# Minibinder variants against a MoaF-like domain-containing protein

The target is a MoaF-like domain-containing protein from Actinomycetes.

Target sequence: MTYPMVGKSYKFELGPLKVRFTFDSQSQGSFVVEEGGGLAPDGHAETVTLDLKEIREGVYLNSWTEASGATVTHVEDFTKATVYSNVTVDGTLYNFVGTIKEA

Starting binder sequence: DEFNAALRELRRAMARFFPPQQVIEGLEEMAQVRRAARAKGKEERILRILRRHMRALEESAGAEQFIRRFRRMKRELRRALQ

Predicted complex (target, then binder):
Amino acid sequence: MTYPMVGKSYKFELGPLKVRFTFDSQSQGSFVVEEGGGLAPDGHAETVTLDLKEIREGVYLNSWTEASGATVTHVEDFTKATVYSNVTVDGTLYNFVGTIKEA
Amino acid sequence: DEFNAALRELRRAMARFFPPQQVIEGLEEMAQVRRAARAKGKEERILRILRRHMRALEESAGAEQFIRRFRRMKRELRRALQ
């Protein structure tokens, strides 16, 4: 069974951080940092392995590790176009509440 | 990207004195300044102001001194965007 976001791209707006994210499959995502906001380089693109689980209808727990060592955990609520994001950069955990739009 | 590199330096400087949520608030404020600067064609001017203040921010002895220096930088940024 394939989750409905697979094959689609989304814009995540997380305060100073803006990312275009494509769900390549249930276990792989590819993203481009459009605005890094001091947390990531602008224009950085990466393909990551996802741990992606539906936790309620239309709501997903999604996590990955980036080559830099940064870690990301999202709760992606497509029913409210809202993402709750925990990003660890340089050993510090940053929390965001942001928006999701299909790109 | 020279602007984003300056923001990374600012993040690290803020992190010395402030919890993550306040660091993010400061970075979001600077992201809004950058967006306004782009709309007005002033991004390079705003970057120069940020860089000029960065050493003072990095050399701050504590949170109160950092806050005063950060406020001074923000006043200059606002004037430049008028």

All structures and binding outcomes described here are computational predictions, and none has been measured.

## Helix 1 and the target's glycine-rich loop

Trial 1 puts serine in place of the binder's Asp1, which rests against the similarly charged Asp42 of the target. The modelled interface improves, and this variant becomes the parent, the design on which further mutations are made. Ser1 forms a hydrogen bond to target Asp42, so the gain probably comes from exchanging charge repulsion for a compatible polar contact.

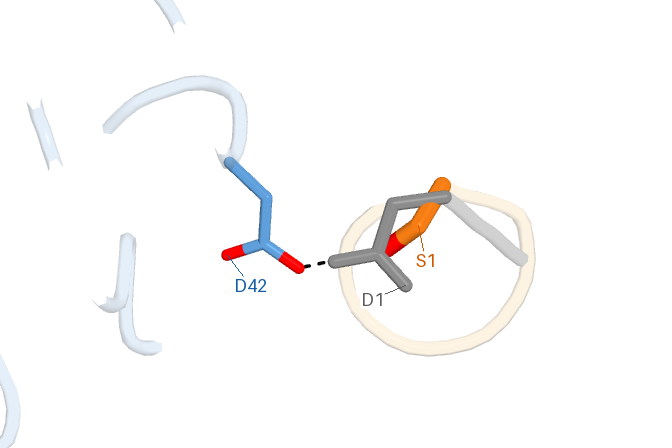
Serine (orange) in place of Asp1 (gray), with target Asp42 in blue. Each close-up shows one of several predicted models, with close polar atoms joined by dashes; the text follows the consensus of the predictions, so the two can differ.

Trial 2 tests methionine in place of Asn4, which touches target Gly36 and Asp42 and hydrogen bonds to the target backbone at Gly37, Gly38 and Ala40. The modelled interface deteriorates, and the parent stays. Met4 still touches the same glycine and aspartate but makes no backbone hydrogen bonds, and the binder's Ser1, Arg8 and Arg38 lose contacts too. A long nonpolar side chain seems poorly matched to this exposed backbone.

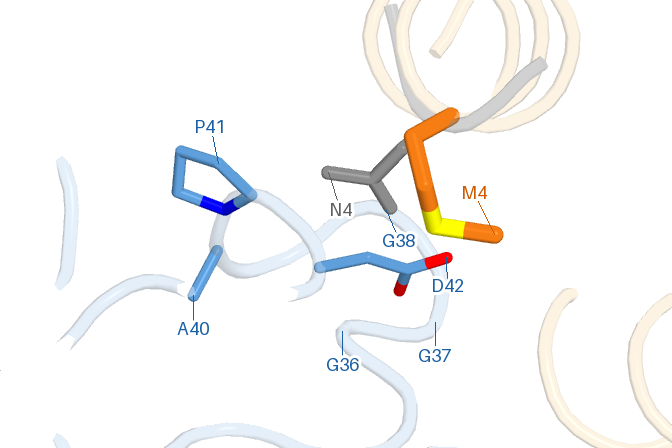
Methionine in place of Asn4, beside the target loop from Gly36 to Asp42.

In trial 3, tyrosine stands in place of Arg11, which forms a salt bridge with target Asp90 and a hydrogen bond to the backbone of target Gly38. The mutation is dropped because the modelled interface deteriorates. Tyr11 lies against target Leu39 and hydrogen bonds to target Tyr94, while the binder's Arg12 also loses its bridge to target Asp90. The new contacts apparently cannot make up for the lost charge pairing.

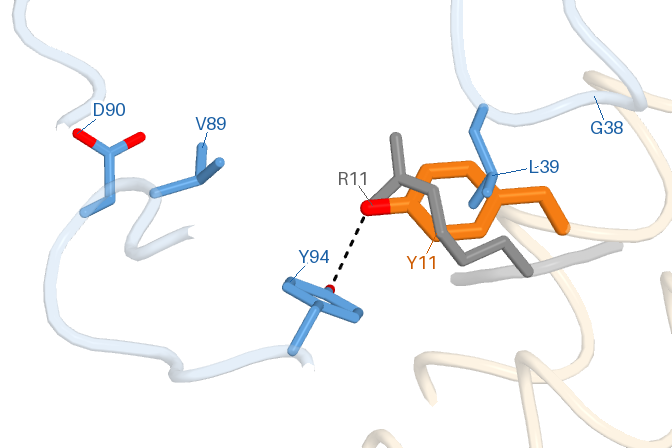
Tyrosine in place of Arg11, with target Gly38, Leu39, Asp90 and Tyr94.

## Helix 2 and the loop leading into it

Trial 4 combines methionine in place of Ile24 with glutamine in place of Glu28. The isoleucine sits against the target's hydrophobic Leu39, Tyr94 and Phe96, and the glutamate against target Gly15. With this pair the modelled interface deteriorates, so neither is kept. Both new residues retain those contacts, and Met24 also reaches target Pro16. The contacts do not explain the decline, and either mutation could be responsible.

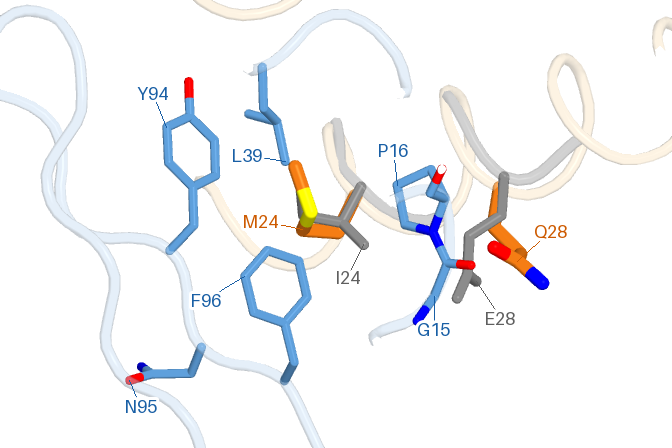
Methionine in place of Ile24 and glutamine in place of Glu28, with target Gly15, Pro16, Leu39, Tyr94 and Phe96.

Trial 5 introduces tyrosine in place of Leu27, whose side chain meets target Pro16. The modelled interface deteriorates sharply, leaving the parent as it was. The variant cannot be placed reliably on the target, so its contacts are unknown. One possibility is that the space beside the proline accepts a leucine but not a larger, rigid ring with a polar tip.

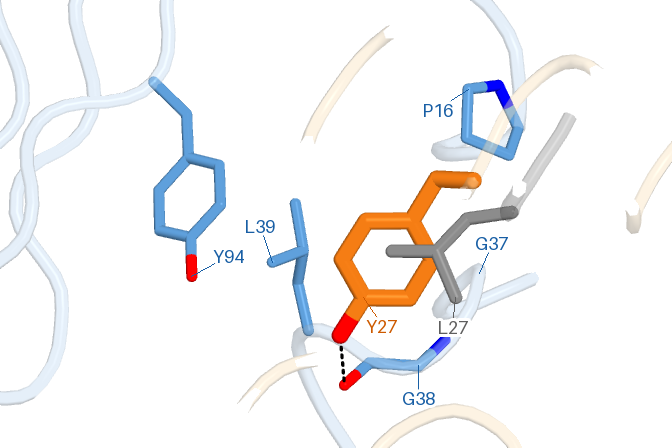
Tyrosine in place of Leu27, with target Pro16, Gly38 and Leu39.

Trial 6 puts leucine in place of Phe18, a binder loop residue with no consistent target contact. Here the modelled interface improves, and Leu18 joins Ser1 in the parent. Leucine makes no consistent contact either, and the binder's Arg38 loses its salt bridge to target Glu35, so the contacts do not account for the gain. The smaller side chain may alter how the neighbouring helices settle together.

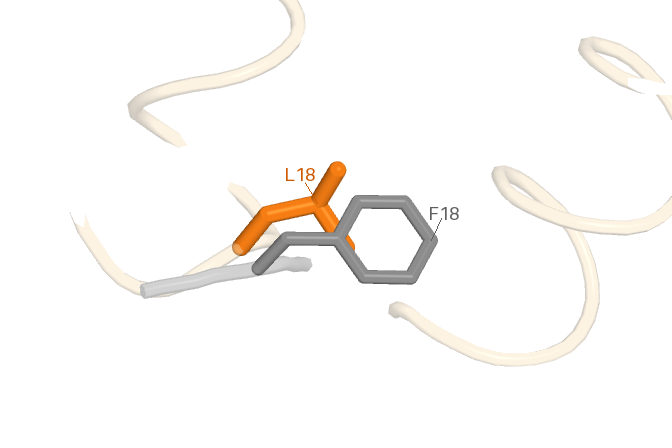
Leucine in place of Phe18, with no target residue near enough to be shown.

Trial 7 tries phenylalanine in place of Glu28, which in this parent lies against target Gly15 and Pro16. The modelled interface deteriorates greatly, and Glu28 stays. Phe28 touches the same residues, and the bridge between binder Arg38 and target Glu35 even returns. The contacts offer no clear cause, though a bulky hydrophobic ring may suit this spot less well than a flexible, charged side chain.

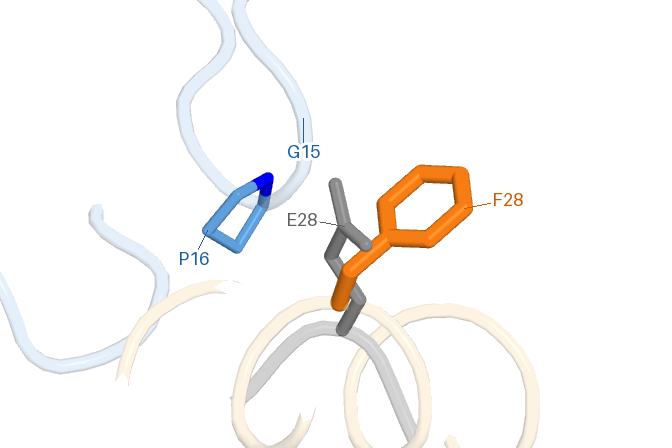
Phenylalanine in place of Glu28, next to target Gly15 and Pro16.

Trial 8 has phenylalanine in place of Val23, a small residue resting on target Tyr94. The result is a large deterioration of the modelled interface, and the mutation is set aside. No dependable bound arrangement is predicted. Valine already reaches the tyrosine, so a much bigger side chain plausibly holds helix 2 away from the target's strand.

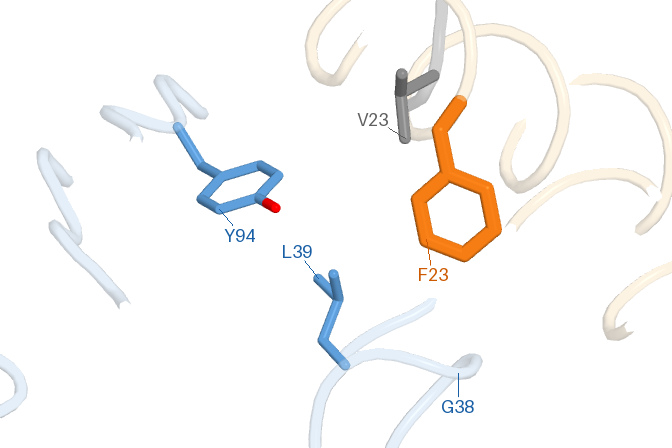
Phenylalanine in place of Val23, with target Gly38, Leu39 and Tyr94.

## The arginines facing target Asp90

Trial 9 puts alanine in place of Arg11. In the current parent, this arginine pairs with target Asp90, hydrogen bonds to the backbone of target Gly38, and lies along target Leu39 and Tyr94. The modelled interface deteriorates, so arginine is retained. Ala11 only grazes target Gly38, and binder Ile24 loses touch with target Leu39. Both the reach and the charge of arginine probably matter, since they let it link separate target loops.

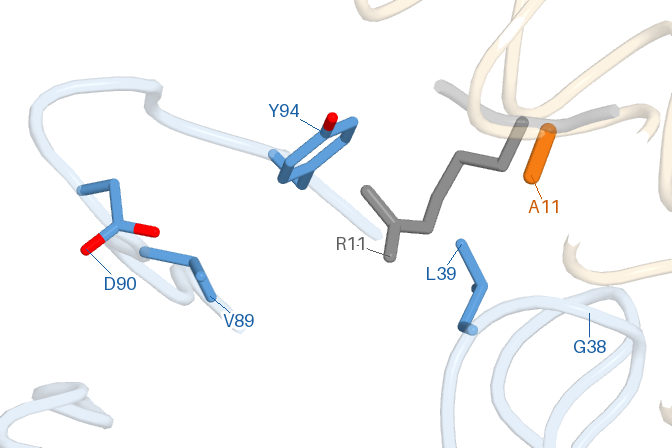
Alanine in place of Arg11, with target Gly38, Leu39, Asp90 and Tyr94.

Trial 10 pairs alanine in place of Arg12 with phenylalanine in place of Ile24. The arginine forms a salt bridge to target Asp90, and the isoleucine contacts target Leu39, Tyr94 and Phe96. The modelled interface deteriorates severely, and both are discarded. Ala12 has no lasting contact. Phe24 keeps target Phe96 but trades its other partners for target Gly15 and Pro16, while binder Pro20 comes off target Tyr94. The lost bridge, the rearranged packing or both could be the cause.

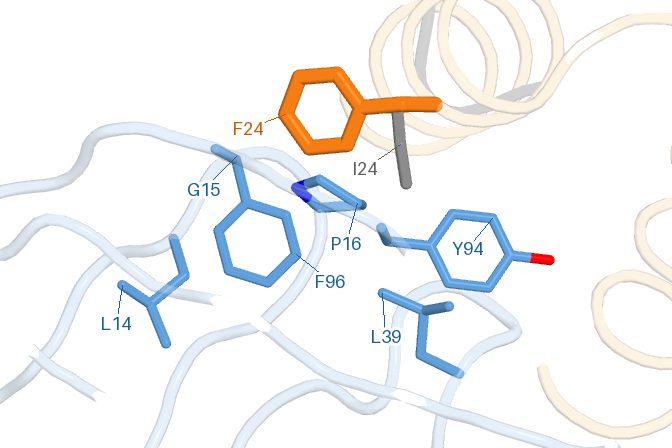
Phenylalanine in place of Ile24, with target Gly15, Pro16, Leu39, Tyr94 and Phe96.

Trial 11 makes a single mutation, asparagine in place of Arg12, again replacing a salt bridge partner of target Asp90. The modelled interface deteriorates and the parent is unchanged. Asn12 does not steadily engage the target, and binder Arg8 slips off target Gly38. The salt bridge appears useful in this parent, and a shorter, neutral side chain cannot supply it.

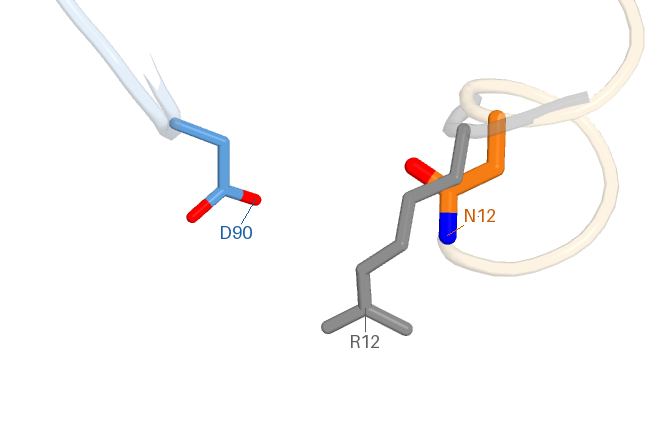
Asparagine in place of Arg12, with target Asp90.

## Around target Pro16 and Asp42

Trial 12 tests tyrosine in place of Leu27 on the parent carrying Leu18, where Leu27 contacts both Pro16 and Leu39 of the target. The modelled interface deteriorates sharply, and Leu27 remains. As in trial 5, there is no trustworthy placement of the binder. The same result on two parents strengthens the inference that tyrosine fits this hydrophobic space badly.

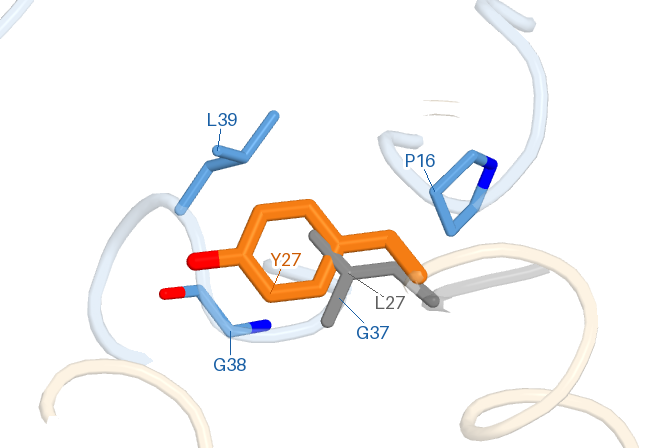
Tyrosine in place of Leu27, with target Pro16, Gly37, Gly38 and Leu39.

Trial 13 uses glutamine in place of Asn4, lengthening the side chain that hydrogen bonds to the target backbone at Gly37, Gly38 and Ala40. The modelled interface deteriorates, so glutamine is not adopted. Of those bonds, Gln4 keeps only the one to Ala40, and it leans on target Gly36 and Pro41. The binder's Ser1 and Arg8 also lose contacts. Since the amide group is the same, the extra length is the likely problem.

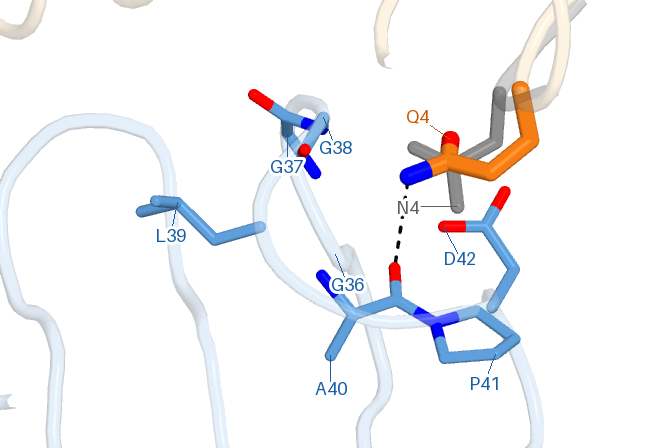
Glutamine in place of Asn4, along the target loop from Gly36 to Asp42.

Trial 14 brings together methionine in place of Asn4, which bonds to the target's glycine-rich loop, and leucine in place of Glu28, which touches target Gly15 and Pro16. The modelled interface deteriorates by a wide margin, and neither is carried forward. Met4 touches only target Asp42, Leu28 keeps the glutamate's neighbours, and binder Ser1 and Ile24 lose contacts. Methionine alone is less damaging in trial 2, which suggests a further cost from leucine, although the parents differ.

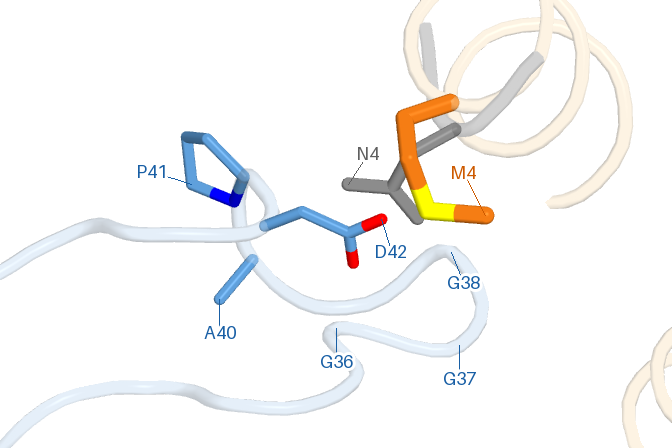
Methionine in place of Asn4, with target Gly36, Gly37, Gly38, Ala40 and Asp42.

Trial 15 carries isoleucine in place of Arg11 and lysine in place of Glu28. The arginine spans target Gly38, Leu39, Asp90 and Tyr94, while the glutamate meets target Gly15 and Pro16. The modelled interface deteriorates greatly, and the parent stands. The bound arrangement is too uncertain to yield contacts. Isoleucine cannot form arginine's salt bridge and lysine reverses the charge at position 28, but their effects cannot be separated.

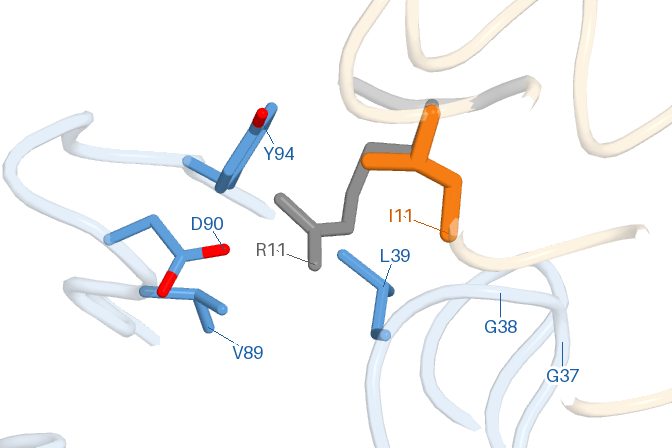
Isoleucine in place of Arg11, overlaid on the parent's pose, with target Gly38, Leu39, Asp90 and Tyr94.

Trial 16 combines aspartate in place of Asn4 with glutamine in place of Arg71. The asparagine bonds to the backbone of the target's glycine-rich loop, while the arginine, on helix 4, has no consistent target contact. The modelled interface improves, and both mutations enter the parent.

Asp4 gives up the earlier hydrogen bonds, settles against target Pro41 and Asp42, and bonds to the backbone of that aspartate despite their like charges. Binder Arg11 gains packing against target Gly38, Ser1 loses its hydrogen bond, and Gln71 makes no consistent contact. A short polar residue at position 4 may have more than one way to fit the loop, but the gain cannot be assigned to either mutation alone.

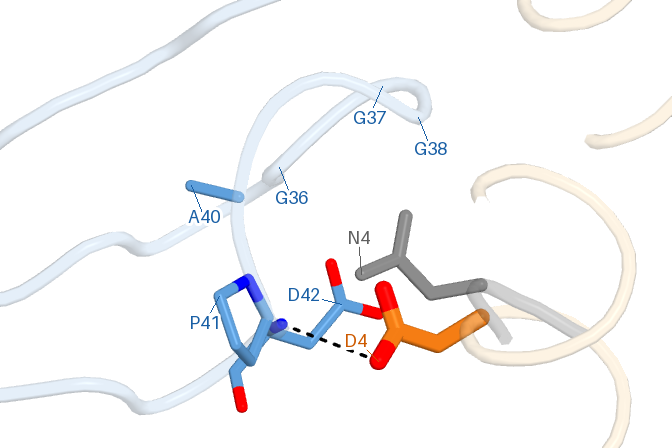
Aspartate in place of Asn4, with target Gly38, Ala40, Pro41 and Asp42.

## The polar margins of helices 1 and 2

Trial 17 puts asparagine in place of Arg12, which in this parent only brushes target Asp90. The modelled interface is essentially unchanged, and the parent keeps Arg12. Asn12 makes a similarly faint contact. Among other shifts, binder Arg8 leaves target Gly38 and Pro41 to pair with target Asp90. The contrast with trial 11 probably arises because Arg12 now has no salt bridge to lose, and Arg8 may also compensate.

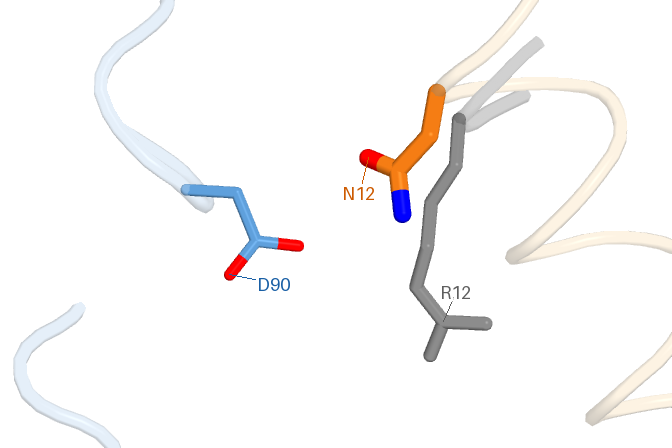
Asparagine in place of Arg12, near target Asp90.

Trial 18 introduces glutamate in place of Gln32, a helix 2 residue with no regular partner on the target. The modelled interface holds about level, and the mutation is not taken up. Glu32 finds no partner either, so the added charge presumably lies too far from the target to matter much.

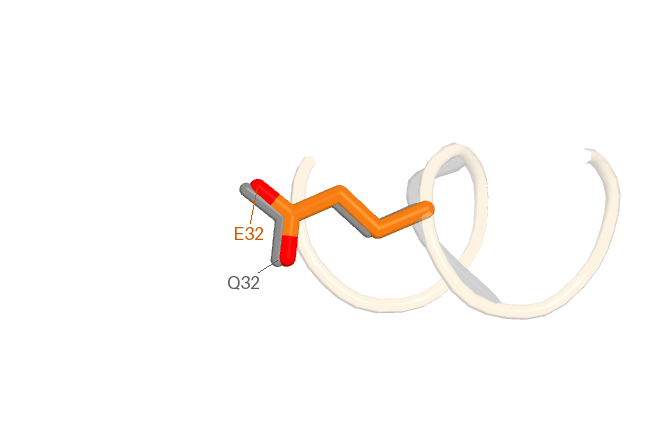
Glutamate in place of Gln32, with no target residue close enough to appear.

Trial 19 tests tyrosine in place of Arg8, which rests on target Gly38 and Pro41. The modelled interface deteriorates, so Arg8 stays. Tyr8 leaves those residues and hydrogen bonds to target Asp90. The binder's Arg11 and Arg38 gain polar contacts, but its Ile24 and Leu27 both come away from target Leu39. The lost packing seems to outweigh the added polar interactions.

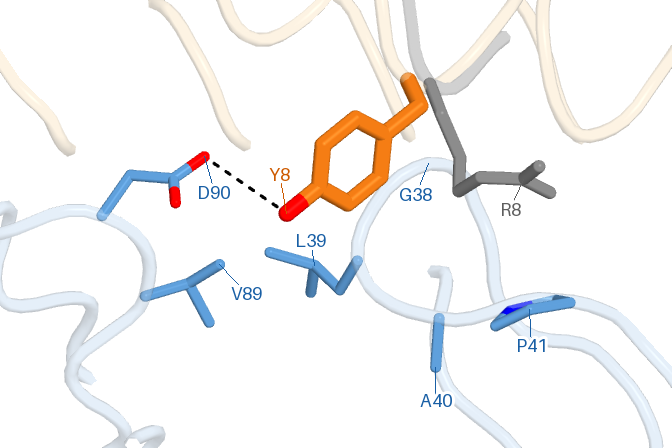
Tyrosine in place of Arg8, with target Gly38, Leu39, Pro41 and Asp90.

## The interface as a whole

The best design in the series is the parent from trial 16, whose modelled interface is confidently predicted and far better than that of the starting binder. It carries serine in place of Asp1, aspartate in place of Asn4, leucine in place of Phe18 and glutamine in place of Arg71.

Final binder sequence: SEFDAALRELRRAMARFLPPQQVIEGLEEMAQVRRAARAKGKEERILRILRRHMRALEESAGAEQFIRRFQRMKRELRRALQ

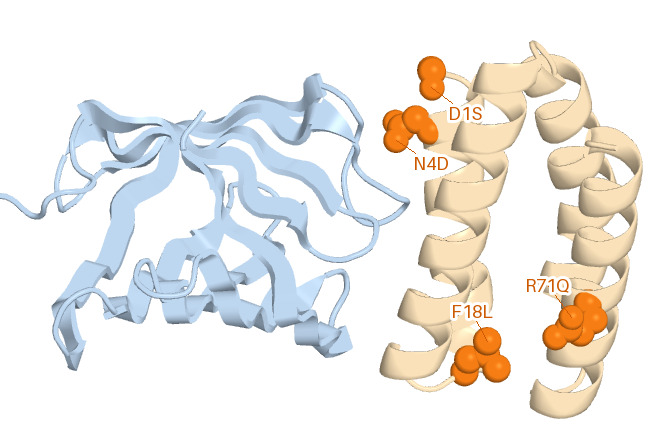
The final complex, with the target in pale blue, the binder in pale orange and side chains that differ from the start as orange spheres.

The predictions favor a binder with compact hydrophobic side chains along helix 2. The binder's Pro20, Val23 and Ile24 cover the target's strand surface around Tyr94, with Ile24 extending to target Leu39 and Phe96, and binder Leu27 meets target Pro16 and Leu39. Glutamate is favored at binder position 28, beside target Gly15 and Pro16, although only phenylalanine is tested there alone.

On helix 1, the predictions favor arginine at position 11 to connect target Asp90 with the Gly38 backbone, and arginine over tyrosine at position 8. Binder Arg12 seems to matter when it forms a salt bridge. Position 4 suits a short polar residue, asparagine or aspartate, that can hydrogen bond to the target's loop backbone. Near target Asp42, serine is preferred to aspartate at binder position 1, and binder Arg34 supplies a salt bridge whose importance is untested. Away from the contact surface, leucine is favored over phenylalanine at position 18.

The changes to avoid, by these predictions, are longer side chains at binder position 4, loss of Arg11, and aromatic rings on the contact face of helix 2. The evidence against those rings is direct at positions 23, 27 and 28, and comes only from a paired mutation at position 24.